Engineer: The target is a Chloroflexota SUF system NifU family Fe-S cluster assembly protein: MSDRPGSNREAQYGVVFDDLYRDLILDHYRNPRNKGGLEDAGVVVEGFNPSCGDEISVALRLDTPNGGGSVPEDARVQQIRFGGQGCSISQSSASMLTEETAGRPIADVRALSRAVQRMLTDDGFDLDSADVGDLEALSGVARFPVRIKCALLAWKVLDEAIKVVAGPDPAGGEADEEIQTRVTSA

The starting minibinder has 63 residues: SEEEEEIEEEIELIEEFLRRLGLLDNGELFLVDDGVYIFIDSDGIVYRVIVDDDDVFLINKVQ

Where does it sit?

Analyst: Its fourth strand pairs backbone to backbone with target V44, E46 and F48, beside the target helix carrying K149, L153, K156 and V157. Its first helix covers target F48 and P50. Structures and binding outcomes alike are a computer model's predictions, not measurements.

Engineer: Call the running best the template; substitution positions always refer to the binder. Which way do I to M at position 50 and I to T at 59 shift affinity? The isoleucines respectively graze target E160 and rest on V45.

Analyst: Sharply downward, as predicted. No reliable pose emerges. Polar threonine may suit the valine poorly, but neither substitution is isolated.

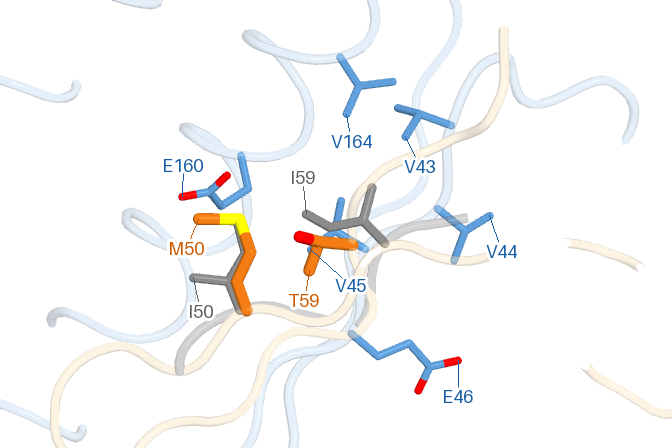
I to M at 50 and I to T at 59, overlaid on the earlier pose near target V45 and E160, with old side chains gray, new orange and target blue. Each close-up shows one of several predicted models, with close polar atoms joined by dashes; the text counts only contacts that most of the models share.

Engineer: Do F to L at position 17 and N to R at 60 affect binding at all? Binder F17 contacts target E46, G47, F48 and E55; binder N60 pairs with target V44.

Analyst: Yes, they strengthen predicted binding, making this the template. Leucine touches only target F48, and arginine keeps the backbone bond. These contacts don't explain the gain.

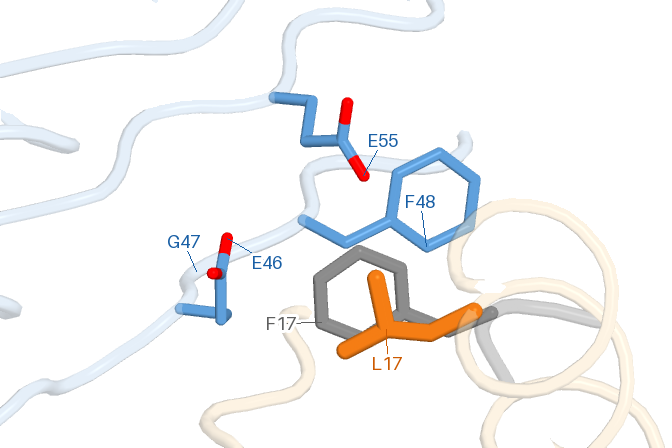
F to L at 17, near target E46, F48 and E55.

Engineer: Does a variant with R to Q at position 60, V to I at 62 and Q to N at 63 hold tighter? The first two originals pair with target V44 and G42; the third grazes D40 through G42.

Analyst: Seemingly not; its modelled grip loosens. The binder shifts, glutamine meets target V45 and V164, and positions 62 and 63 disengage. Lost strand pairing probably contributes.

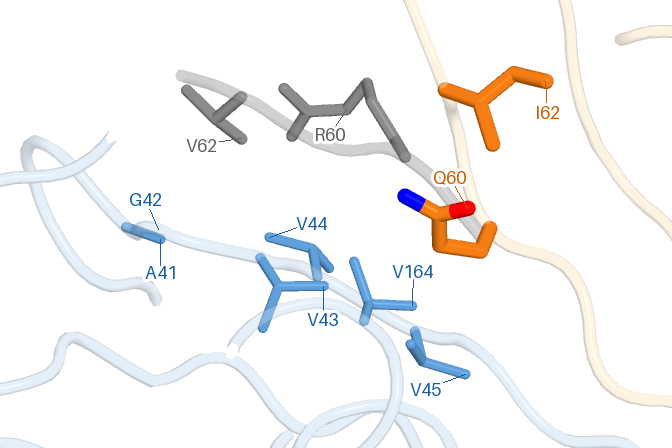
R to Q at 60 and V to I at 62, near target G42 and V44.

Engineer: Do L to Q at position 13, D to E at 55 and L to Y at 58 leave binding unchanged? The originals respectively touch target P50, salt-bridge K149 and pair with E46.

Analyst: No, predicted binding falls. The pose shifts, with tyrosine against target V45, K156 and V157. Backbone bonds to target E46 and F48 disappear, suggesting a displaced strand.

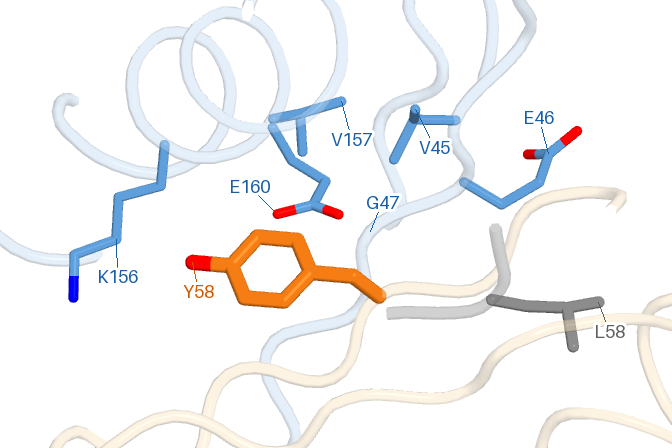
L to Y at 58 near target V45 and K156, with the old binder overlaid on the new pose.

Engineer: Predict the direction for D to K at position 52 and V to N at 62. The aspartate has no steady contact; the valine pairs with target G42.

Analyst: Downward; expected affinity drops. Asparagine adds a hydrogen bond to target A41's backbone, and lysine bridges target E160. Repulsion from target K163 and a lost bridge to K149 may outweigh these.

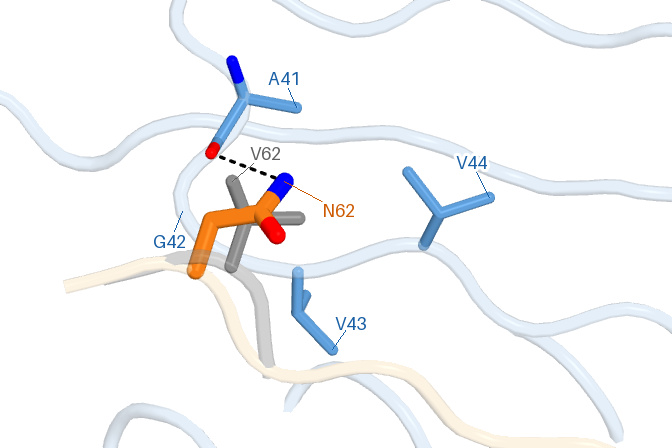
V to N at 62, near target A41 and G42.

Engineer: Do L to V at position 13, L to F at 21 and L to T at 58 do anything? The first leucine touches target P50, the others E46.

Analyst: Yes, they greatly weaken predicted binding, leaving no dependable pose. Altered helix and strand packing could be responsible.

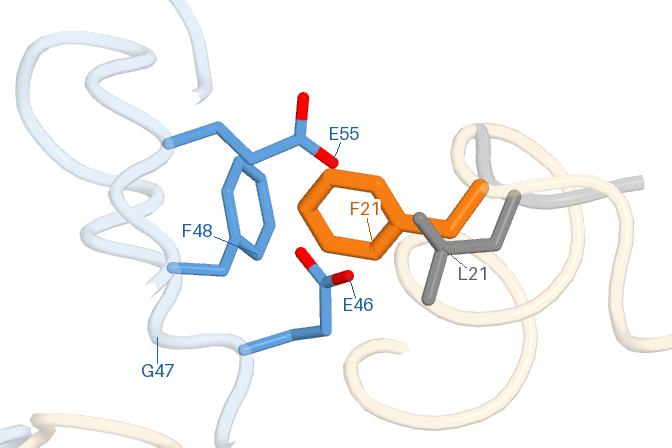
L to F at 21, overlaid on the earlier pose near target E46 and F48.

Engineer: Do L to M at position 21 and D to F at 55 tighten the hold? The leucine touches target E46; the aspartate touches target N49 and bridges K149.

Analyst: Seemingly not; the modelled grip stays similar, and the template stands. Methionine keeps leucine's contact, while phenylalanine lies against target N49, K149, L153 and K156. Binder D54 takes over the bridge, so gains and losses may balance.

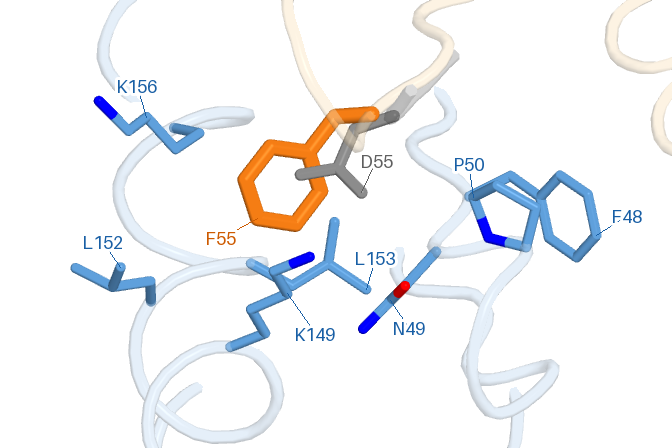
D to F at 55, near target N49, K149 and L153.

Engineer: Is binding unchanged by E to P at position 16 and F to A at 57? The glutamate touches target F48; the phenylalanine, target G47, K156, V157 and E160.

Analyst: No, predicted binding plunges, and placement becomes uncertain. Proline may disrupt the helix, and alanine probably leaves a hollow where the ring sat.

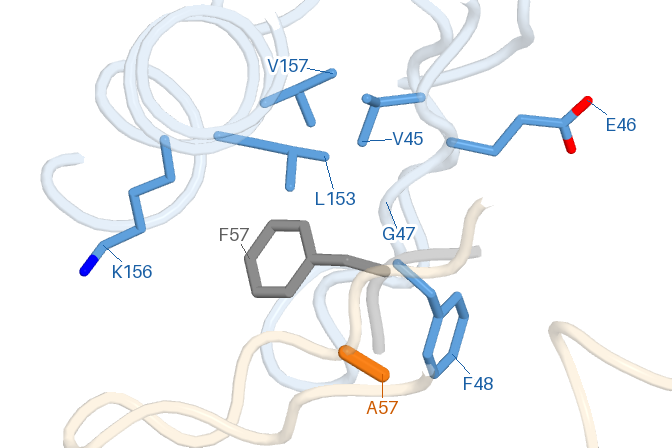
F to A at 57, near target G47, K156 and V157.

Engineer: Which way does affinity move with L to R at position 13, E to L at 16 and V to I at 62? The originals contact target P50, F48 and G42, respectively.

Analyst: Neither; predicted affinity is about level, so the template stays. Both helix positions disengage, while isoleucine keeps the backbone bond and touches target A41 and V44. Binder L21 moves onto target F48 and P50, perhaps compensating.

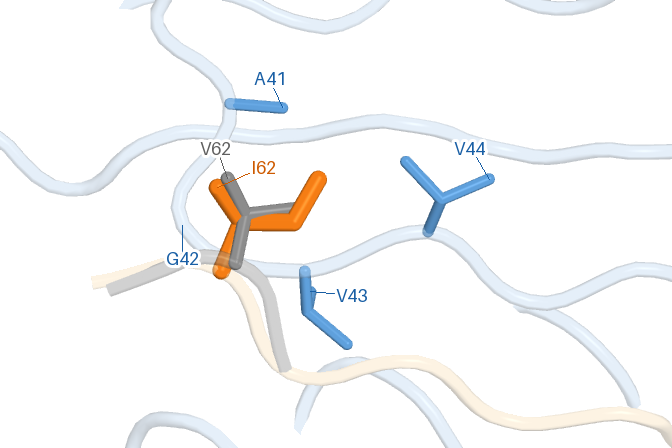
V to I at 62, near target A41 and V44.

Engineer: Do L to E at position 17 and F to W at 57 matter? The leucine touches target F48; the phenylalanine sits between target G47 and V157.

Analyst: Yes, computed binding weakens severely, with no convincing pose. Tryptophan may be too bulky, or glutamate may be repelled by target E46 and E55.

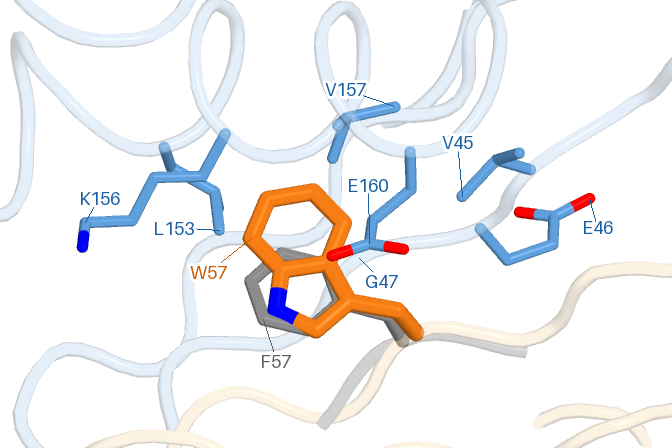
F to W at 57, overlaid on the earlier pose near target G47 and V157.

Engineer: Does a variant with L to R at position 17 and R to K at 60 hold tighter? The originals contact target F48 and V44, respectively.

Analyst: Seemingly not; its predicted grip loosens. Both contacts persist and arginine bridges target E55, but the binder shifts. Its E16 and R20 leave target F48, possibly costing more than the bridge adds.

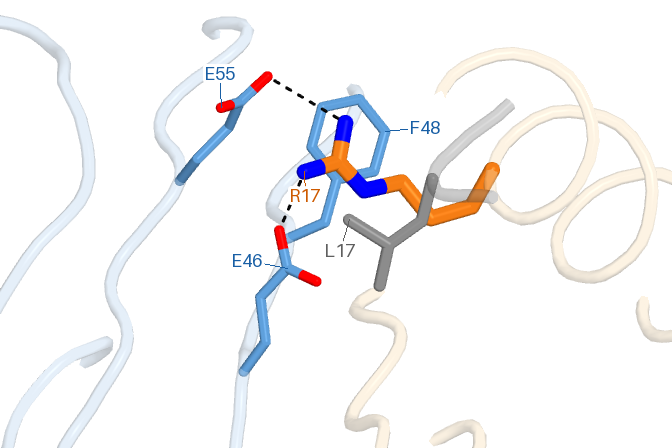
L to R at 17, near target F48 and E55.

Engineer: Do D to F at position 55 and V to N at 62 leave binding unchanged? The aspartate contacts target N49 and K149; the valine, target G42.

Analyst: No, predicted binding rises, and this becomes the template. Phenylalanine meets target N49, K149, L153 and K156, binder D54 bridges target K149, and asparagine hydrogen-bonds to target A41. The ring plausibly suits leucine and the lysines' hydrocarbon stems. Neither substitution brought a gain with its earlier partner, so context seems important.

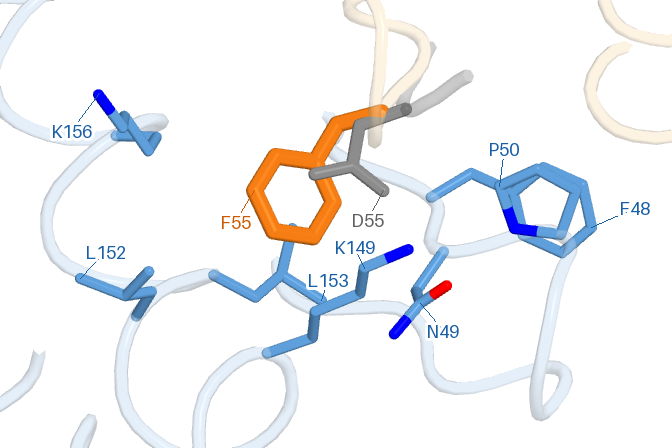
D to F at 55, near target K149, L153 and K156.

Engineer: Predict the direction for E to D at position 6 and V to S at 51. Neither original steadily touches the target.

Analyst: Downward; expected affinity drops. The replacements make no steady contact either. Aspartate favors helices less and serine favors strands less, so the fold may suffer.

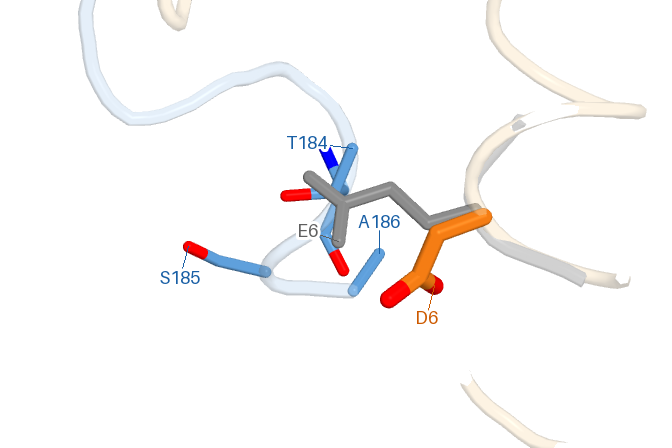
E to D at 6, with target T184, S185 and A186.

Engineer: Do I to T at position 59 and R to Y at 60 affect binding? The originals contact target V45 and V44, respectively.

Analyst: Yes, predicted binding weakens greatly. Both contacts remain and threonine also reaches target V164, but binder N62 loses its bonds to target A41 and G42. The strand's end may be fraying.

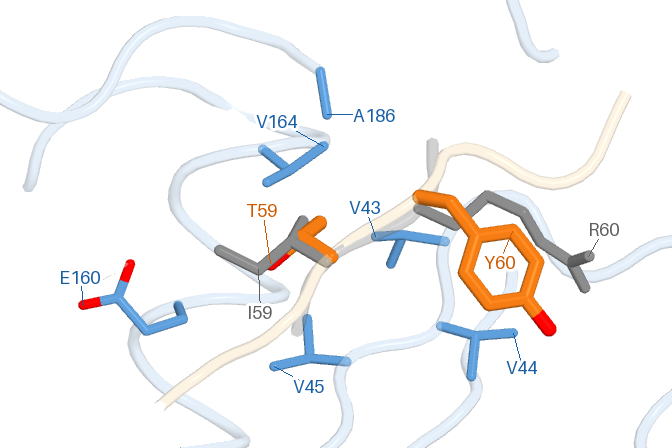
I to T at 59 and R to Y at 60, near target V44, V45 and V164.

Engineer: Do L to K at position 21, V to I at 51 and F to L at 55 tighten the hold? Binder L21 touches target E46, the valine has no steady contact, and the ring spans target N49 and the helix.

Analyst: Seemingly not; the modelled grip loosens drastically. Lysine bridges target E46 and E55, but the pose shifts and the new leucine packs against only target N49 and L153. Reduced coverage may contribute.

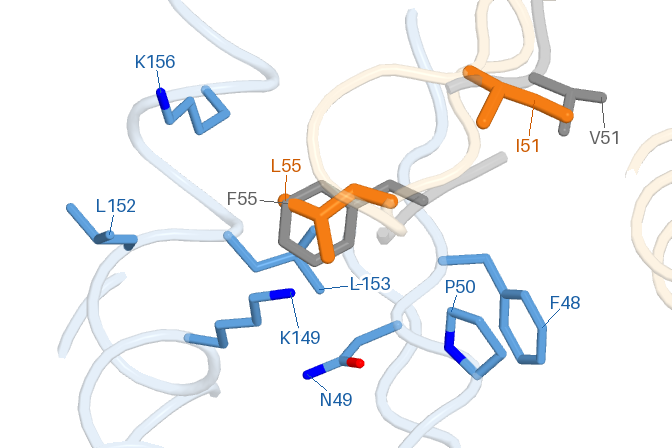
F to L at 55 and V to I at 51, with target N49 and L153.

Engineer: Is binding unchanged by E to Q at position 6 and E to L at 10? Neither glutamate has a steady target contact.

Analyst: No, predicted binding falls steeply. Neither replacement engages, and binder R20 loses its bridge to target E55. The contacts hardly explain so large a drop.

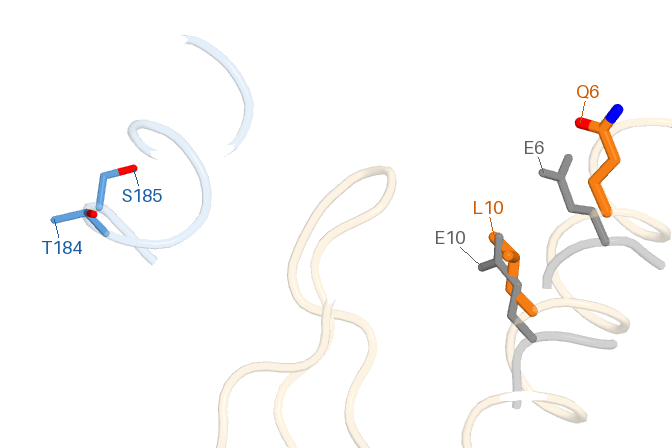
E to Q at 6 and E to L at 10, with target T184 and S185.

Engineer: Which way do F to A at position 55 and V to I at 56 shift affinity? The ring covers target N49 and the helix; the valine pairs with and leans on target F48.

Analyst: Far downward, the model predicts. Alanine merely brushes target F48 and P50, and isoleucine keeps only the backbone bond. Lost packing is the likely cause.

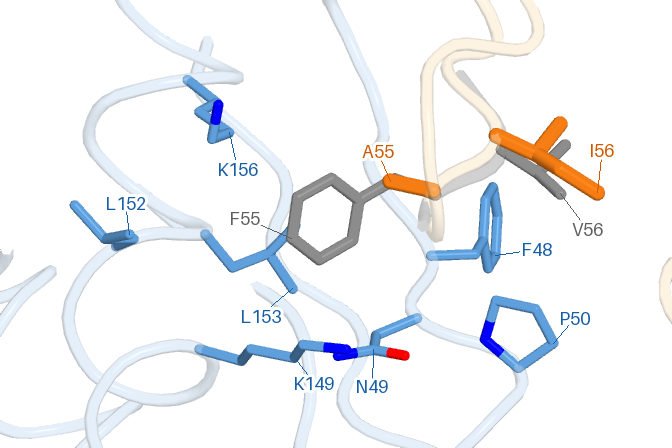
F to A at 55 and V to I at 56, near target F48 and L153.

Engineer: Do L to Y at position 31, R to K at 48 and K to N at 61 do anything? Only binder K61 has a steady contact, target V164.

Analyst: Yes, they strengthen predicted binding and carry forward. Asparagine keeps that contact, and binder Q63 gains target N66. The tail may settle better, but no substitution can be singled out.

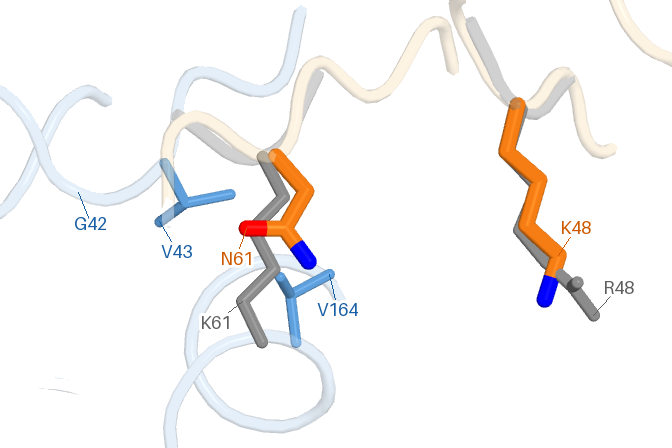
K to N at 61 and R to K at 48, with target G42, V43 and V164.

Engineer: Which design is best overall?

Analyst: That variant, with a confidently modelled interface and far better predicted binding than the start. It carries L17, Y31, K48, F55, R60, N61 and N62: SEEEEEIEEEIELIEELLRRLGLLDNGELFYVDDGVYIFIDSDGIVYKVIVDDDFVFLIRNNQ

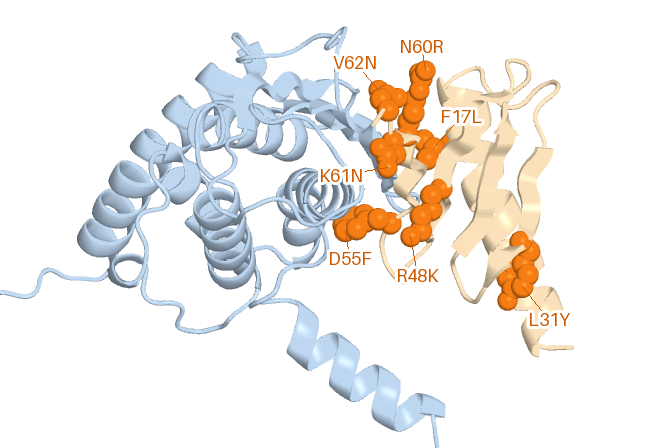
The final complex, target pale blue and binder pale orange, with side chains differing from the start as orange spheres.

Engineer: What does this target want?

Analyst: The predictions favor backbone pairing from binder positions 56, 58, 60 and 62 to target F48, E46, V44 and G42, with asparagine at 62 adding a hydrogen bond. They favor phenylalanines at 55 and 57 against the target helix, isoleucine at 59 on target V45, and an acid at 54 near target K149. On the binder helix, they favor uncharged, leucine-like side chains at 17 and 21, with R20 over target F48.

They disfavor variants that resize those rings, put threonine at 58 or 59, add charge at 17 or 21, or risk disturbing the fold, even away from the interface. Because substitutions come in groups, each preference remains an inference.